Mutations in a nanobody designed against 4a-hydroxytetrahydrobiopterin dehydratase

The target was 4a-hydroxytetrahydrobiopterin dehydratase from Bacteroidota: MAGNNRNHLWDHKETRLERTFVLPSFQASLDFVAAVGAIAEACNHHPFIAIDYRTVVLYSTTHDEGNVVTDLDHELAQKIDAAFAAVD

The starting nanobody, numbered sequentially along its chain, was: QVQLVESGGGLVQAGGSLRLSCTASGYEYTPSYEAWYRQAPGKERELVAAIFSNGFTFYADSVKGRFTISRDNTKNTVSLQMDSLKPEDTAVYYCNAYRLDRARRKSTDFWGQGTQVTVSS

Co-folded model of the target and the binder:
Amino acid sequence: MAGNNRNHLWDHKETRLERTFVLPSFQASLDFVAAVGAIAEACNHHPFIAIDYRTVVLYSTTHDEGNVVTDLDHELAQKIDAAFAAVD
Amino acid sequence: QVQLVESGGGLVQAGGSLRLSCTASGYEYTPSYEAWYRQAPGKERELVAAIFSNGFTFYADSVKGRFTISRDNTKNTVSLQMDSLKPEDTAVYYCNAYRLDRARRKSTDFWGQGTQVTVSS
């Protein structure tokens, strides 16, 4: 019965994973996005990133597979979640 | 097959220091991301520090200013220098490496077996 709770903090849409993050300041949002960028480059898999002051919205999908969620999206989300948890 | 071997754990008094090392062995090893995680009893595994192939580093807020991650590319070793240790740093520390296989367009996470760090008051 594995698999149903993978990345449970993300919204699982038909074609993508989504999560909204709230940071304590605009600078914290920028710092978090810098970490997201480093993770994306390390995974060679890049999310949509929107910054609205203290709110960061991320979407992840696999375009090469016809805009579906794949293991690449789950791996990216897992690393992003670990980074967010580490910065309170 | 890549194997990660941690060393440097042990028992230390609060305020002391330890240096953890993680050495990769096996065939060709070119990770894009290496990290140290830790897990205390009854808690979830948490990211402590990461180093990326471009030199960018990331630290958990709880360890900033006290811990330093570094990599020696000639020895395929990533290290975590832990200074000003506190009892709350007590945990099993795991080395993690993420490799992107460009030829197969696949990725793999590798994990060490873990090394115990115990900080006594």
């Amino acid at each position: 019965m594995a698999g149903n709770n993978r990345n449970h903090l993300w919204d699982h849409k038909e074609t993508r994973l989504e999560r909204t993050f709230v940071l304590p300041s605009f600078q914290a949002s920028l710092d978090f996005v810098a970490a997201v960028g480093a993770i994306a480059e390390a995974c060679n898999h890049h999310p949509f990133i929107a910054i609205d002051y203290r709110t960061v919205v991320l979407y992840s999908t696999t375009h090469d597979e016809g805009n579906v969620v794949t293991d690449l999206d789950h791996e990216l989300a897992q690393k992003i979640d670990a980074a967010f948890a580490a910065v309170d | 097959q890549v194997q990660l071997v941690e060393s440097g754990g042990g028992l230390v008094q609060a305020g002391g220091s330890l240096r953890l090392s993680c050495t990769a062995s096996g065939y060709e090893y070119t990770p894009s991301y290496e990290a140290w995680y830790r897990q205390a009893p009854g808690k979830e595994r948490e990211l402590v520090a990461a180093i990326f192939s471009n030199g960018f580093t990331f630290y958990a807020d709880s360890v900033k200013g006290r811990f330093t991650i570094s990599r020696d590319n000639t020895k395929n070793t990533v290290s975590l220098q832990m200074d000003s240790l506190k009892p709350e740093d007590t945990a099993v520390y795991y080395c993690n490496a993420y490799r992107l296989d460009r030829a197969r367009r696949k990725s793999t996470d590798f994990w060490g077996q873990g090394t115990q760090v115990t900080v006594s008051s």

Every structure and every effect on binding described here was calculated, and none was measured.

The first design carried S32N/F56Y/R99F, and predicted affinity rose. In CDR2, Tyr56 lay against the target's helical Ala34, Ala35 and Ala38 as the phenylalanine had, and added a hydrogen bond to the Ala35 backbone. In CDR1, Asn32 kept the serine's packing and backbone hydrogen bond with target Ala42, while CDR3 position 99 made no lasting contact in either form. The new bond was the visible gain, but the mutations came together, so none could be credited alone. All three entered the working design.

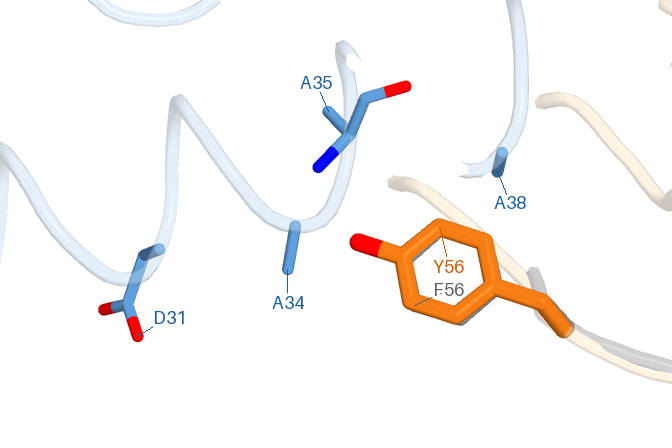
F56Y beside target Asp31, Ala34, Ala35 and Ala38, with the old side chain in gray, the new one in orange and the target's residues in blue. Each close-up shows one of several predicted models, with close polar atoms joined by dashes; the text counts only contacts that most of the models share.

F58Y/Y98V/L100I was strongly disfavored by the calculation. Phe58 of CDR2 had rested on a nonpolar patch formed by target Ala35, Ala83, Ala86 and Val87. In CDR3, Tyr98 had contacted target Cys43, Glu75 and Lys79, hydrogen bonding to the glutamate, and Leu100 had met target Cys43 and Asn44. The variant could not be placed reliably. A hydroxyl on the nonpolar patch, the missing ring at 98 or the altered branching at 100 could each have contributed.

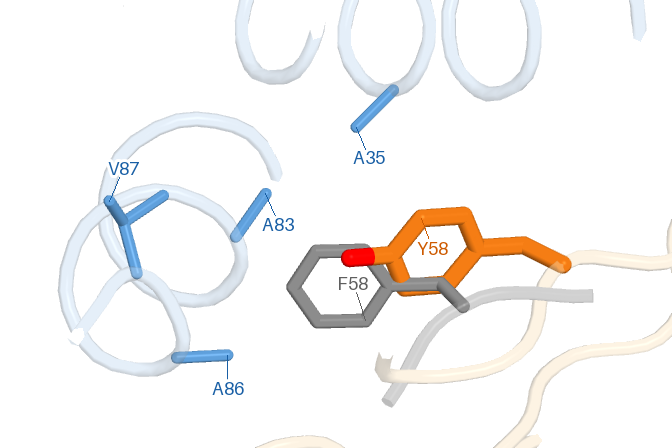
F58Y with target Ala35, Ala83, Ala86 and Val87.

With N32D alone, predicted affinity fell sharply. The binder's Asn32 had touched target Ala42 and hydrogen bonded to its backbone, and the aspartate variant gave no dependable model of the complex. A charged aspartate side chain cannot donate a hydrogen bond as an amide can, which may have mattered in this background.

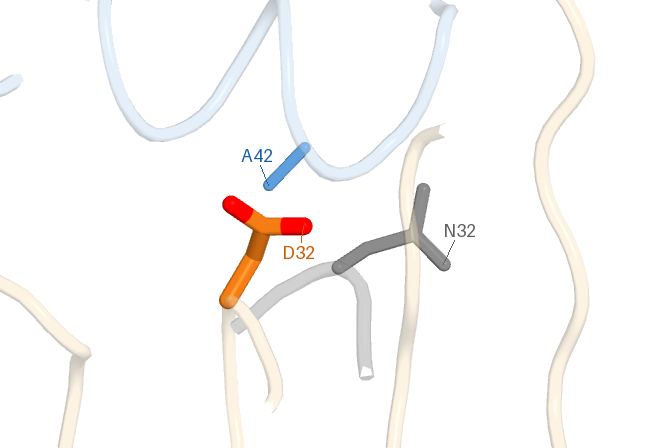
N32D next to target Ala42.

Y98H was expected to hurt binding badly. The tyrosine had spanned target Cys43, Glu75 and Lys79, linking two helical stretches, and with histidine the binding position became uncertain. Histidine is aromatic too, but shorter and more polar, so it probably could not cover the same surface.

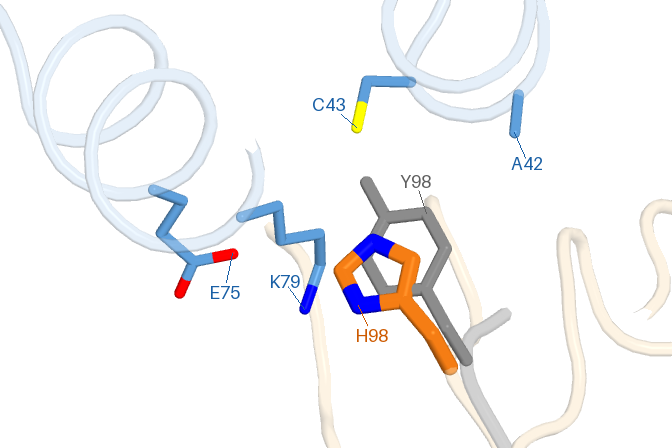
Y98H among target Ala42, Cys43, Glu75 and Lys79.

The calculation weighed L100F next and heavily disfavored it. The binder's Leu100 had fitted against both Cys43, at the end of a target helix, and Asn44 in the loop beyond. The phenylalanine kept only Asn44, suggesting that a large flat ring suited this corner less well than leucine did.

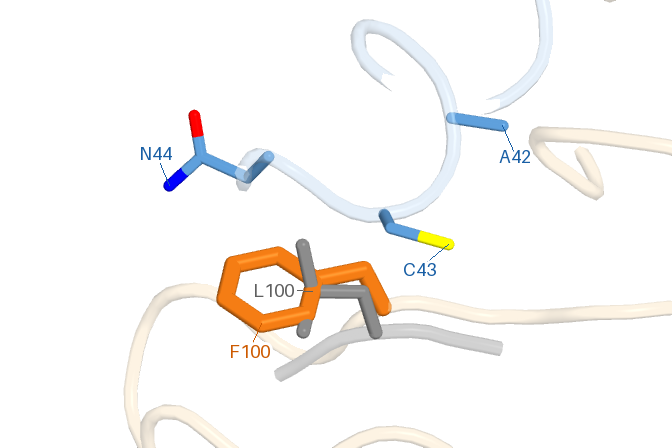
L100F near target Ala42, Cys43 and Asn44.

N32R/F52Y/Y98T brought a large fall in predicted affinity. The binder's Arg32 still touched target Ala42, but its backbone hydrogen bond moved to target Glu41. In CDR2, Tyr52 kept the phenylalanine's contacts with target Ala38 and Ile39 and gave up Ala42. The binder's Thr98 stayed against target Lys79 and hydrogen bonded to it, but no longer reached Cys43 or Glu75.

Elsewhere in the nanobody, Tyr56 lost its bond to target Ala35 and Leu100 left target Cys43, while Asp61 gained a hydrogen bond to the backbone of target Asp88. The new polar contacts apparently did not make up for the looser packing.

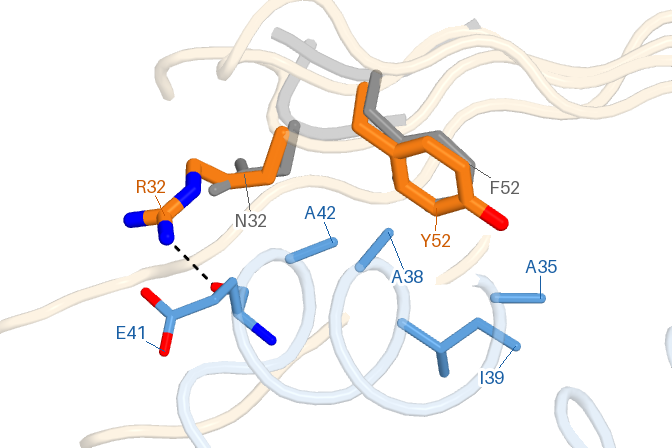
F52Y and N32R with target Ala35, Ala38, Ile39, Glu41 and Ala42.

For N32Y/R102E/R105Y, predicted affinity dropped far below that of the working design. Besides Asn32's hold on target Ala42, the mutations affected two CDR3 links to target loops: Arg102's hydrogen bond to Asn44 and Arg105's salt bridge to Asp64. No trustworthy arrangement emerged. Bulk at 32 and the loss of positive charge near an acidic loop were both plausible causes.

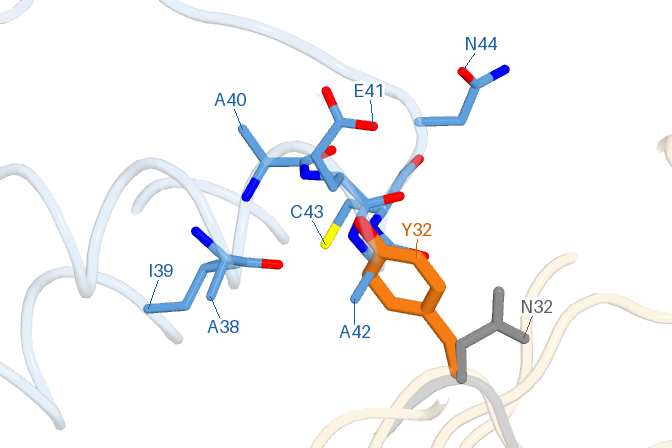
N32Y superimposed on the earlier design's pose, with target residues Ala38 through Asn44.

S107G was expected to help binding. Ser107 in CDR3 had hydrogen bonded to target Glu75, whereas the glycine only grazed that residue, so the contacts did not explain the gain. Glycine allows backbone conformations that serine resists and may have let the loop settle more comfortably. The mutation was kept in the working design.

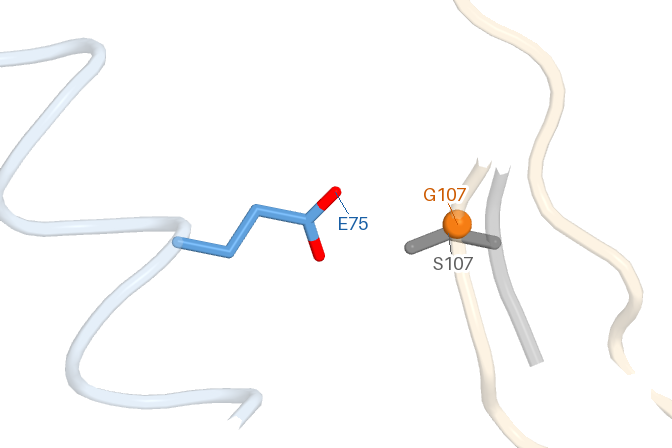
S107G beside target Glu75.

R105K left predicted affinity about where it was. The binder's arginine had formed salt bridges with target Asp64 and Glu65, and the lysine retained the one to Asp64. A positive charge within reach of that aspartate seemed sufficient. The working design kept Arg105.

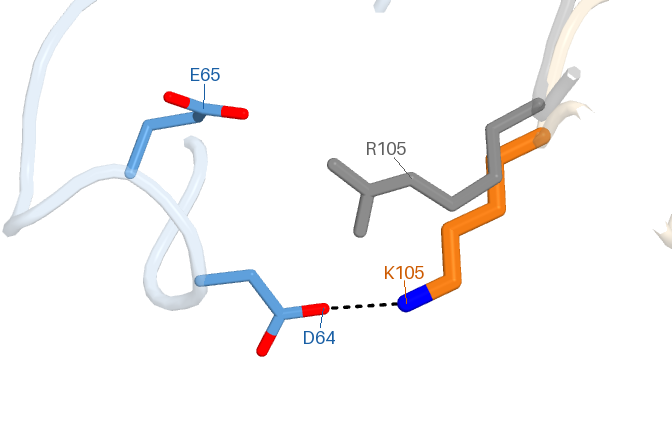
R105K with target Asp64 and Glu65.

The design with Y29F/F99L/L100F was strongly disfavored by the calculation. Neither Tyr29 in CDR1 nor Phe99 in CDR3 had touched the target consistently, while Leu100 had sat on target Cys43 and Asn44. The variant's placement was too uncertain to interpret. L100F was the natural suspect, given its earlier result alone, although the other mutations might have altered loop shape.

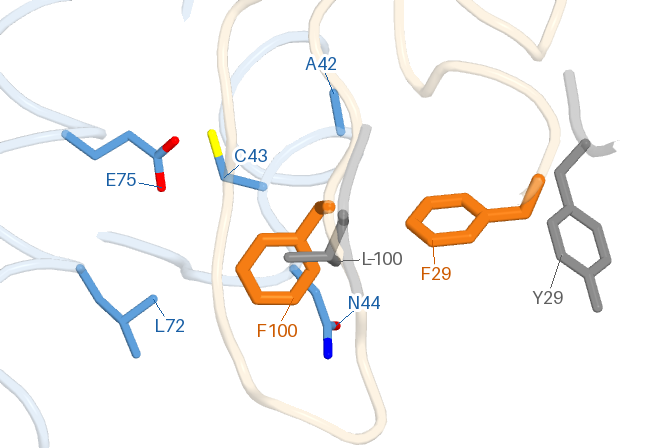
L100F and Y29F overlaid on the earlier design's pose, with target Ala42, Cys43, Asn44, Leu72 and Glu75.

Y33W/Y56I/Y98G sent predicted affinity steeply down. Tyr33 in CDR1 had contacted target Ala42 and Lys79, Tyr56 had covered target Ala34, Ala35 and Ala38, and Tyr98 had lain across target Cys43, Glu75 and Lys79. Enlarging the first ring and removing the others left no well-defined complex, and the separate effects could not be untangled.

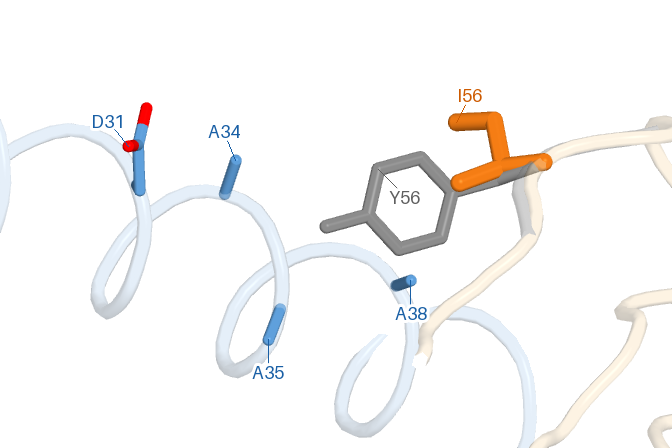
Y56I placed on the earlier design's pose, near target Asp31, Ala34, Ala35 and Ala38.

On its own, Y56R was expected to hurt binding greatly. It removed the ring that had covered the target's alanines and the hydroxyl available to the Ala35 backbone, and the nanobody found no convincing position. Alanine methyl groups form a shallow nonpolar surface, probably a poor seat for a flexible, charged side chain.

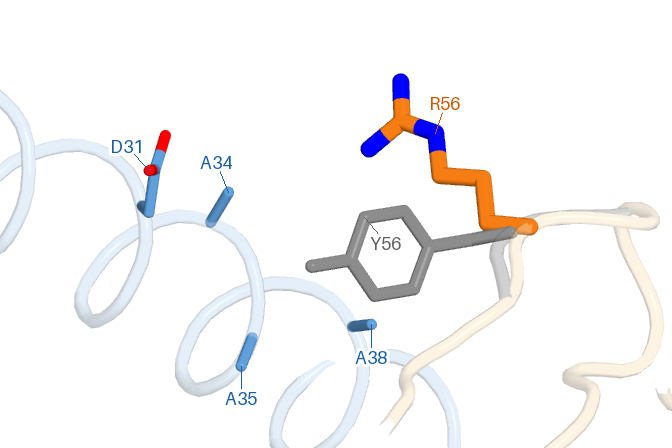
Y56R superimposed on the earlier design's pose, alongside target Asp31, Ala34, Ala35 and Ala38.

At the same position, Y56T lowered predicted affinity by a wide margin. Where tyrosine had covered target Ala34, Ala35 and Ala38 and bonded to the backbone, threonine merely brushed Ala38. It appeared too short to reach across the helix face, even though it also carries a hydroxyl.

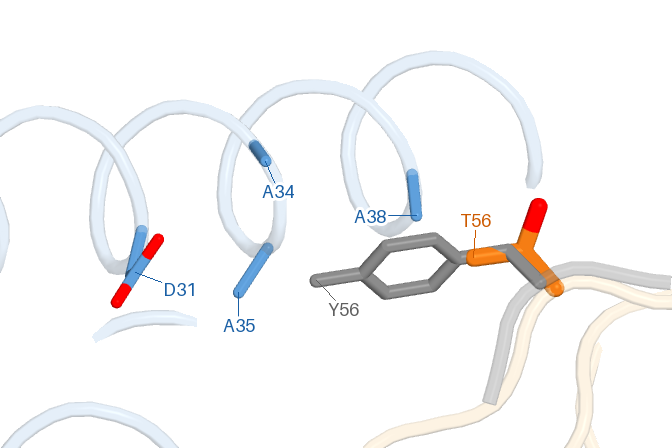
Y56T with target Asp31, Ala34, Ala35 and Ala38.

N32D was then made in the design containing Gly107, and the calculation favored it. The binder's Asp32 stayed against target Ala42 without the backbone hydrogen bond, and its Tyr98 lost the hydrogen bond to target Glu75. These losses did not account for the improvement. Only S107G separated this design from the earlier, strongly disfavored N32D variant, so the predicted effect at 32 seemed to depend on CDR3. Asp32 joined the working design.

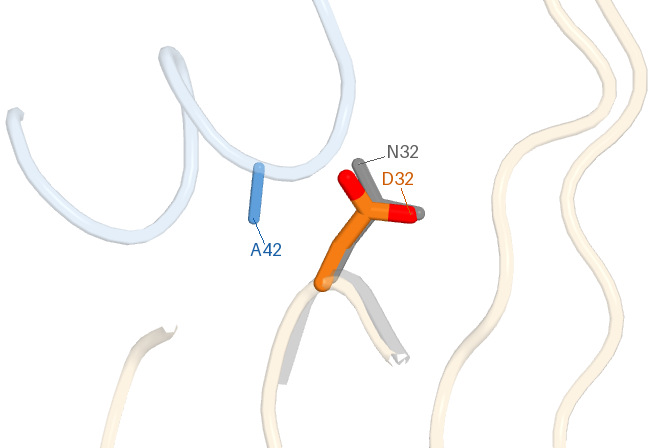
N32D beside target Ala42.

With F58S, predicted affinity fell a long way. The binder's phenylalanine had bridged Ala35 on one target helix and Ala83, Ala86 and Val87 on another, and the serine variant could not be positioned with any assurance. A small polar side chain presumably left that hydrophobic patch uncovered.

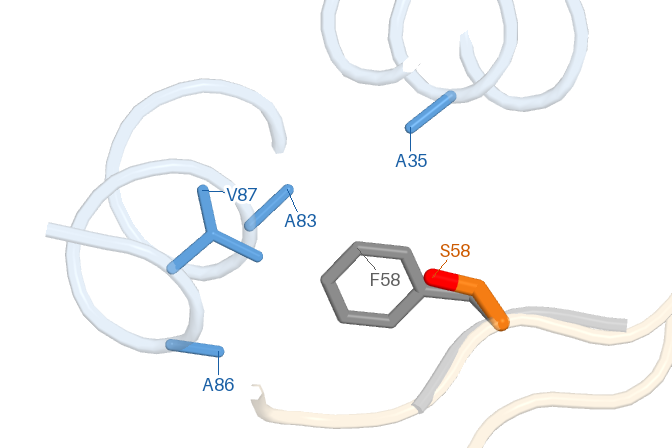
F58S overlaid on the earlier design's pose, with target Ala35, Ala83, Ala86 and Val87.

Y56F, a return to the starting residue, made no appreciable difference to predicted affinity. The ring still covered target Ala34, Ala35 and Ala38, now without the backbone hydrogen bond. Meanwhile the binder's Tyr98 regained its packing and hydrogen bond with target Glu75, and its Asp109 came close to that like-charged glutamate. These shifts may have offset one another, but the ring seemed to matter more than the hydroxyl. Tyr56 was retained.

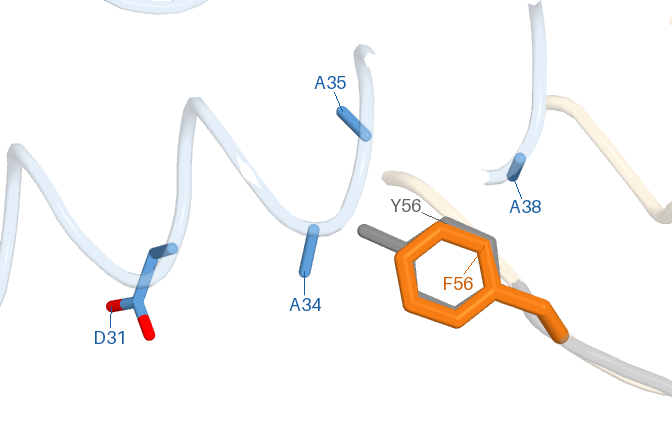
Y56F near target Asp31, Ala34, Ala35 and Ala38.

The best design overall differed from the start by S32D/F56Y/R99F/S107G. Its predicted affinity was far higher, and its interface was modelled with confidence.

Its sequence was: QVQLVESGGGLVQAGGSLRLSCTASGYEYTPDYEAWYRQAPGKERELVAAIFSNGYTFYADSVKGRFTISRDNTKNTVSLQMDSLKPEDTAVYYCNAYFLDRARRKGTDFWGQGTQVTVSS

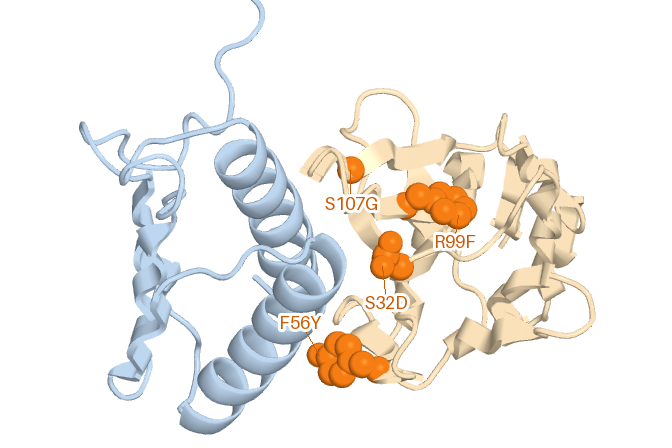
The whole final complex, with the target in pale blue, the binder in pale orange and the side chains that differ from the start as orange spheres.

The predictions favored a binder that laid aromatic rings over the target's alanine-rich helices. In CDR2, Phe52 covered target Ala38, Ile39 and Ala42, tyrosine or phenylalanine at 56 covered Ala34, Ala35 and Ala38, and Phe58 reached from Ala35 to Ala83, Ala86 and Val87. The binder's Tyr33 and Tyr98 both met target Lys79, and its Leu100 fitted the corner at Cys43 and Asn44. Framework residues Leu47, Ala60 and Asp61, never varied, extended the interface over target Ala82, Ala86 and Val87.

Around that core, the favored designs paired opposite charges, with arginine or lysine at binder position 105 facing target Asp64 and binder Asp109 facing target Lys79. Glycine was preferred to serine at 107, and aspartate at 32 was favored only alongside that glycine. Individual hydrogen bonds were a poor guide, since some were lost as predicted affinity rose. The calculations argued most clearly for avoiding small polar residues at 56 or 58, arginine at 56, histidine at 98 and phenylalanine at 100.